# Fitting a nanobody to a sheet of mixed polarity

The binding site on this target, the gamma subunit of sarcosine oxidase from Sphingomonadales, posed a problem of mixed chemistry. It consisted mostly of β-strands, with hydrophobic side chains lying among acidic and basic ones. Covering such a surface displaces water, which is favorable for nonpolar groups but costly for polar groups that find no new partner. All structures and binding effects described here were inferred by computation, and none was observed in an experiment.

Target sequence: MPDAPDMPGWCRFDTGLAVAKIHITGGADVPGRLAAALGIDTPAPNRFTGNDDIALAAIAPGEWLLTGSGESVTEAMRRAEGIEDATVLAIDLTHGRTALRLEGPEGRDWLAAFTPLDLRPERLPTGAAVRTRLADIGVFIARTGEAPAFLLIVDQSYASHLRHLLS

Starting nanobody: QVQLQESGGGLVQAGGSLRLSCAASGYTDGTDLIAWYRQAPGKEREFVAAIKRDGSTKYADSVKGRFTISRDNAKNTVYLQMNSLKPEDTAVYYCAALEIELFEDTTYWGQGTQVTVSS

Residues are numbered sequentially along each chain, without an antibody numbering scheme. Every mutation was in the nanobody, and each mutant was built on and compared with the current lead, initially the starting design.

## 1. Leu102Val

Leu102, in CDR3, lay against the target's Leu65, Leu93, Arg97 and Ile153, with a backbone hydrogen bond to Arg131. With valine, predicted affinity increased, and the mutant became the current lead.

Val102 still touched target Leu65 and Ile153, while its backbone now bonded to Lys21 and Asp155. The binder's Glu101 also settled against Asp155. The shorter side chain may have let the loop sit more comfortably on the sheet.

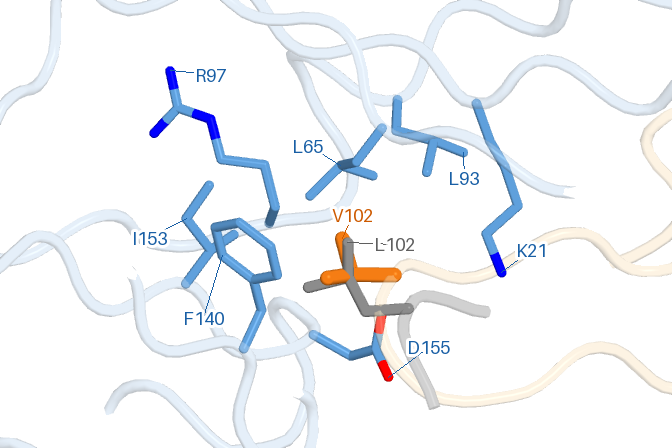
Leu102Val, with the old side chain in gray, the new one in orange, and target residues including Lys21, Leu65, Ile153 and Asp155 in blue. Throughout, dashed lines are the polar contacts of just the one model drawn; the text counts only contacts that most of the models share.

## 2. Asp105Leu

Asp105, in CDR3, formed a salt bridge with target Lys21 and a hydrogen bond to His23, although it lay near the like-charged Glu63. The mutant was predicted to bind far worse and was set aside.

No reliable bound structure emerged, so the new contacts were unknown. Leucine's side chain can make neither polar interaction, a plausible cause of the loss.

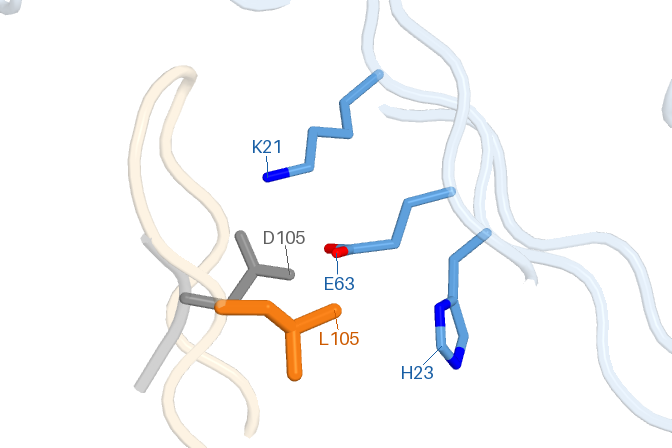
Asp105Leu beside target Lys21, His23 and Glu63.

## 3. Val102Tyr

Val102 rested on the target's Leu65 and Ile153 and made backbone bonds to Lys21 and Asp155. Tyrosine sharply decreased predicted affinity, so valine stayed.

This mutant could not be placed on the target with confidence. The phenol ring may have needed more room than the site offered.

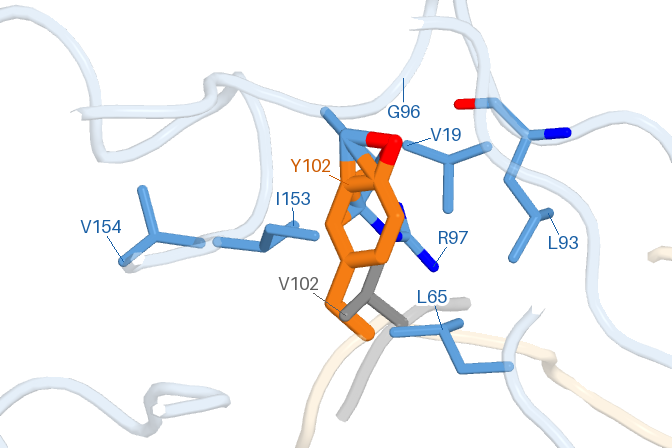
Val102Tyr among target residues including Val19, Leu65, Arg97 and Ile153.

## 4. Lys58Val

Lys58, in CDR2, hydrogen-bonded to the backbone of target Glu81 and leaned on Leu89. The modelled interaction got stronger with valine, and the mutation was carried forward.

Val58 gave up the hydrogen bond but kept the contact with target Leu89. A compact nonpolar group probably suited that leucine better than a flexible, charged chain that is costly to strip of water.

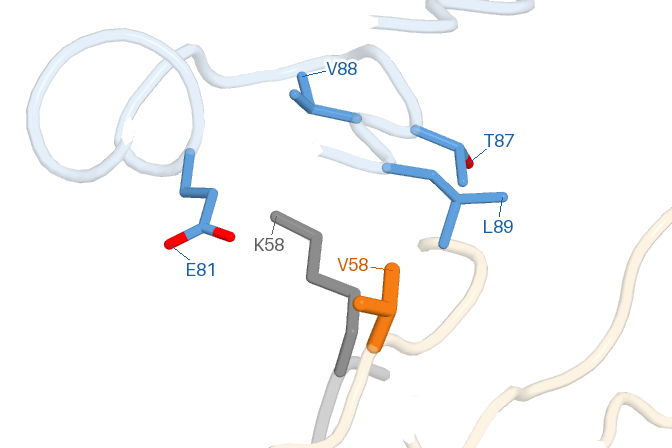
Lys58Val with target Glu81, Thr87, Val88 and Leu89.

## 5. Leu33Val

Leu33, in CDR1, touched the target's Leu89 and Ile91. Shortening it left predicted affinity essentially unchanged, and the current lead was retained.

Val33 reached both of those residues, and the binder's Lys52 gained a contact with target Leu89. Leucine's extra length seemed to add little.

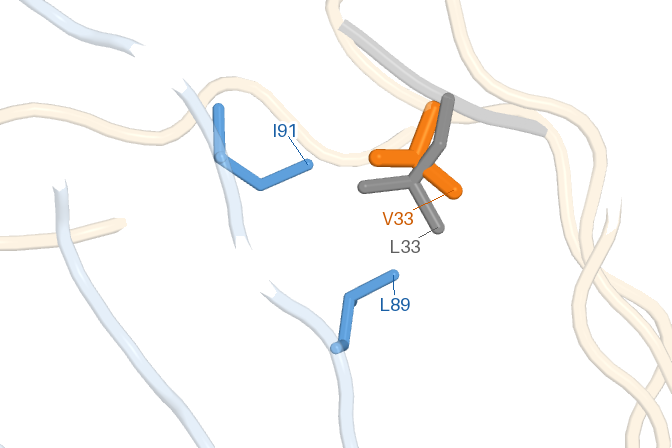
Leu33Val next to target Leu89 and Ile91.

## 6. Leu33Ala/Ile34Thr/Glu101Tyr

Leu33 lay on target Leu89 and Ile91, while its neighbor Ile34 had no persistent target contact. Glu101, in CDR3, bonded through its backbone to target Lys21 and pressed against the like-charged Asp155. Together, the mutations were predicted to boost binding, and all three entered the current lead.

Tyr101 preserved the Lys21 bond and the Asp155 contact without the negative charge. Ala33 only grazed target Ile91, and Thr34 stayed out of steady contact. In the binder, Lys52 gained packing on Leu89, Val102 exchanged its Leu65 contact for packing on Asp155, and Phe103 added a backbone bond to Asp155. Relief of charge repulsion was a reasonable explanation, but none of these mutations was tested alone.

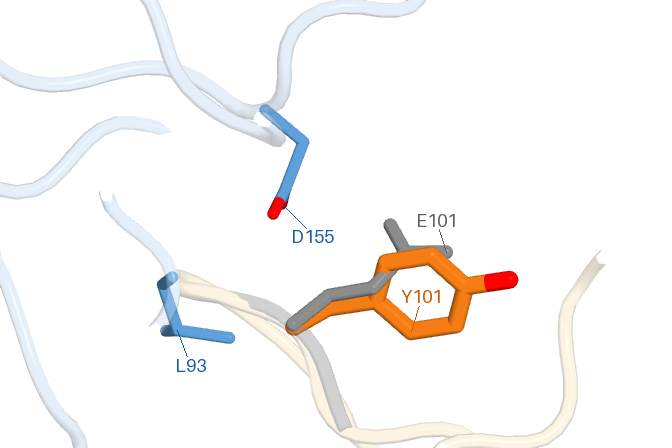
Glu101Tyr with target Leu93 and Asp155.

## 7. Val102Leu/Phe103Pro/Glu104Arg

Val102 contacted target Ile153 and Asp155. Phe103 covered target Arg131, Thr132, Gly138 and Val139, with backbone bonds to Arg131 and Asp155, whereas Glu104 had no regular target partner. The modelled interaction became much weaker, and the combination was dropped.

Leu102 reached target Leu65, Ile153 and Val154, and Arg104 merely brushed Arg131. Pro103 retained only the backbone bond to Arg131. Proline lacks both an aromatic ring and a backbone NH, which made it a likely contributor, though its effect was not isolated.

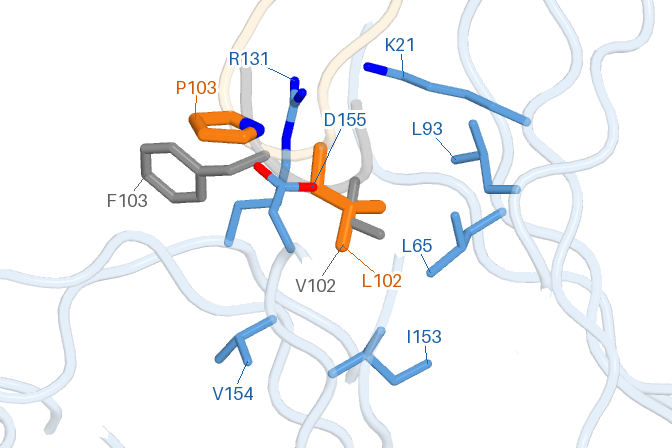
Val102Leu/Phe103Pro with target residues including Leu65, Arg131, Ile153 and Asp155.

## 8. Ile100Leu

Ile100, in CDR3, nestled against the target's Lys21, Ile91 and Leu93. Its isomer leucine was expected to hurt binding and was not kept.

Leu100 touched target His23 and Ile91 but lost Lys21 and Leu93, while the binder's Asp105 gained packing on Lys21. Since size was unchanged, shape probably mattered: isoleucine branches closer to the backbone and appeared to fit this patch better.

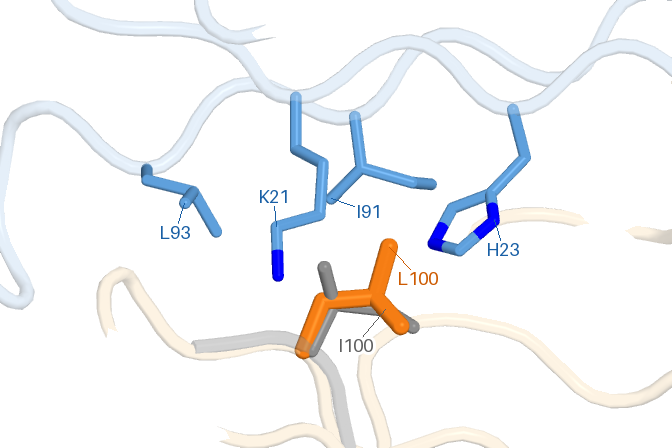
Ile100Leu amid target Lys21, His23, Ile91 and Leu93.

## 9. Asp105Ser

Asp105 paired with target Lys21 and His23, close to Glu63. Predicted affinity decreased with serine, and aspartate remained.

Ser105 made only glancing contact with target Lys21 and His23. Removing the charge should have eased any repulsion from Glu63, so the salt bridge and hydrogen bond apparently outweighed that penalty.

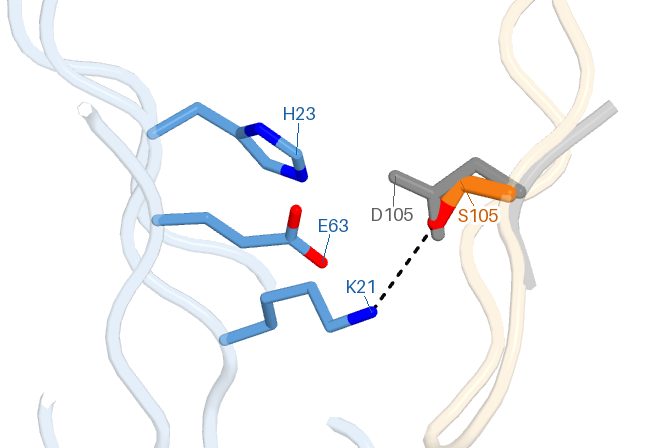
Asp105Ser near target Lys21, His23 and Glu63.

## 10. Asp105Arg

This mutation reversed the charge of Asp105, which bridged to target Lys21 and bonded to His23 near the acidic Glu63. It was predicted to diminish binding greatly, leaving the current lead in place.

Arg105 lay against target His23 with neither polar interaction. The binder's Phe103 also lost its Val139 contact and its backbone bond to Asp155. A long cation near target Lys21 may have been repelled and unsettled the adjoining loop.

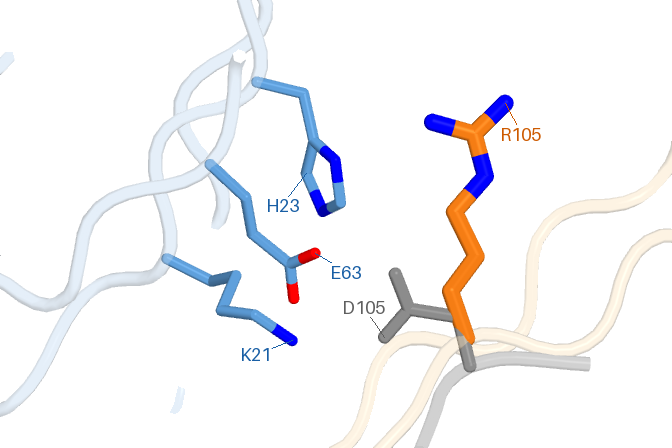
Asp105Arg with target Lys21, His23 and Glu63.

## 11. Tyr59Trp/Ile100Ala/Asp105Ser

Tyr59, in CDR2, skimmed target Thr87. Ile100 contacted target Lys21, Ile91 and Leu93, and Asp105 engaged Lys21 and His23. The triple mutant was predicted to bind worse and was discarded.

Trp59 made no lasting contact, and Ala100 reached only target Ile91. Ser105 here hydrogen-bonded to Lys21 and His23 but could not form a salt bridge. Serine alone had already lowered predicted affinity, so the shares of the other mutations were unclear.

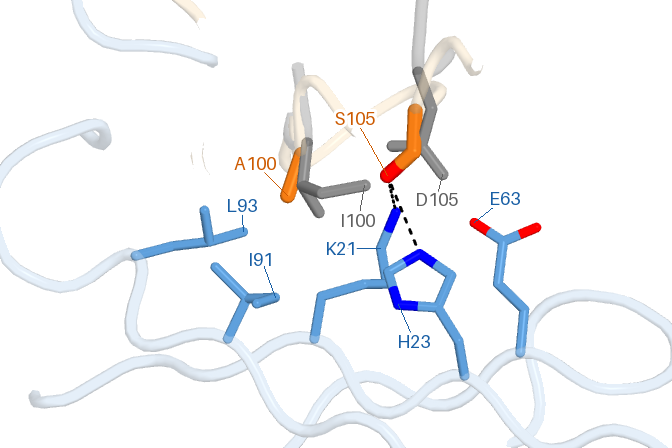
Ile100Ala/Asp105Ser with target Lys21, His23, Glu63, Ile91 and Leu93.

## 12. Asp32Tyr/Leu98Arg/Tyr101Met

Asp32, in CDR1, rested on target Ile91, and Leu98, in CDR3, lightly touched Leu89. Tyr101 lay against target Asp155, its backbone bonded to Lys21. Predicted affinity fell steeply, and none of these mutations was retained.

Met101 kept the tyrosine's contacts, but Tyr32 no longer held Ile91, and Arg98 only brushed target His23 and Leu89. Lost packing or an unpaired charge near a leucine could have contributed, although the contacts did not fully explain so large a drop.

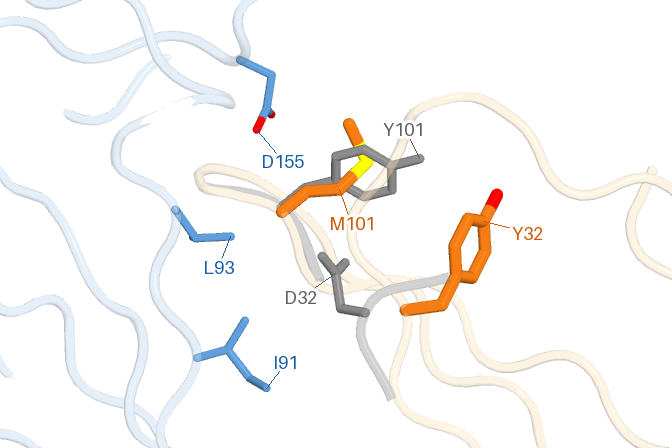
Asp32Tyr/Tyr101Met with target Ile91, Leu93 and Asp155.

## 13. Tyr101Asp/Val102Leu/Phe103Pro

All three original residues engaged target Asp155. Tyr101 also bonded to Lys21, Val102 touched Ile153, and Phe103 covered the patch around Arg131 and Gly138. This mutant was predicted to bind much worse, and the current lead stood.

Asp101 gained a salt bridge with target Arg97 but returned a negative charge to the vicinity of Asp155. Leu102 spread over target Leu65, Arg97, Phe140 and Ile153, and Pro103 kept only the Arg131 bond and Gly138 contact. Neither bonded to Asp155. These costs presumably outweighed the gains, which included new contacts from the binder's Ile100 to His23 and Arg97.

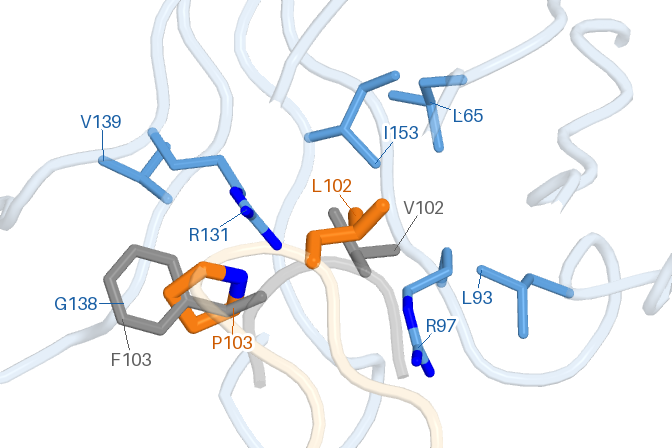
Val102Leu/Phe103Pro with target residues including Leu65, Arg97, Arg131 and Gly138.

## 14. Val102Trp

Val102 sat on target Ile153 and Asp155, with a backbone bond to the latter. Tryptophan made the modelled interaction far weaker and was not adopted.

Trp102 touched target Leu65, Phe140, Ile153 and Val154, but both it and the binder's Phe103 lost their backbone bonds to Asp155. Accommodating the indole ring probably displaced the loop.

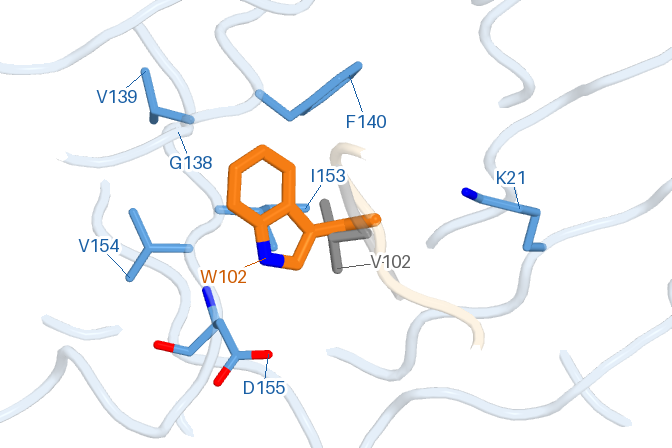
Val102Trp with target residues including Phe140, Ile153, Val154 and Asp155.

## 15. Val102Phe

The same valine, in contact with target Ile153 and Asp155, was changed to phenylalanine. The mutation was expected to hurt binding severely, so valine was kept.

Phe102 held its backbone bond to Asp155 and reached target Val19, Leu65, Leu93, Gly96, Arg97, Ile153 and Asp155. The binder's Phe103, however, lost its own bond to Asp155. Broader packing seemingly could not repay the cost of fitting a larger residue here.

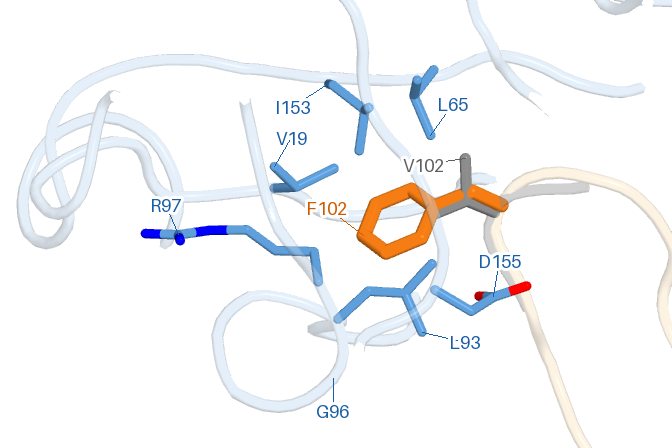
Val102Phe with target residues including Val19, Leu65, Arg97, Ile153 and Asp155.

## The best design and what this target wants

The best design overall was mutant 6, which carried Leu33Ala/Ile34Thr/Lys58Val/Glu101Tyr/Leu102Val. It was predicted to bind far better than the start, and its interface was modelled with confidence.

Final nanobody: QVQLQESGGGLVQAGGSLRLSCAASGYTDGTDATAWYRQAPGKEREFVAAIKRDGSTVYADSVKGRFTISRDNAKNTVYLQMNSLKPEDTAVYYCAALEIYVFEDTTYWGQGTQVTVSS

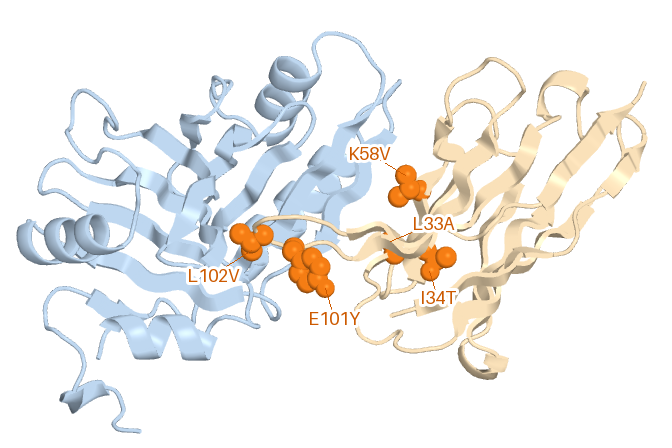
The final complex, with the target in pale blue, the binder in pale orange, and side chains that differ from the start as orange spheres.

CDR3 carried most of the interface. The predictions favored isoleucine at binder position 100 against target Lys21, Ile91 and Leu93, a compact valine at 102 against Ile153 and Asp155, and aspartate at 105 to pair with Lys21 and His23. On the less direct evidence of combined mutations, they also favored uncharged tyrosine at 101 and phenylalanine at 103, within a loop whose backbone bonded to target Lys21, Arg131 and Asp155.

Outside CDR3, the predictions preferred valine to lysine at binder position 58 and tolerated a shorter side chain at 33. The binder's Asp32 and Phe47 rested on target Ile91 and Thr87 respectively, and its Lys52 formed a salt bridge with Glu81, although none of these was varied alone.

The predictions argued against aromatic bulk at binder position 102, losing the negative charge at 105, and replacing isoleucine with leucine at 100. More tentatively, they disfavored proline at 103 and an acid at 101. Overall, they favored side chains that fitted without disturbing the loop's backbone hydrogen bonds, even when larger ones touched more of the target.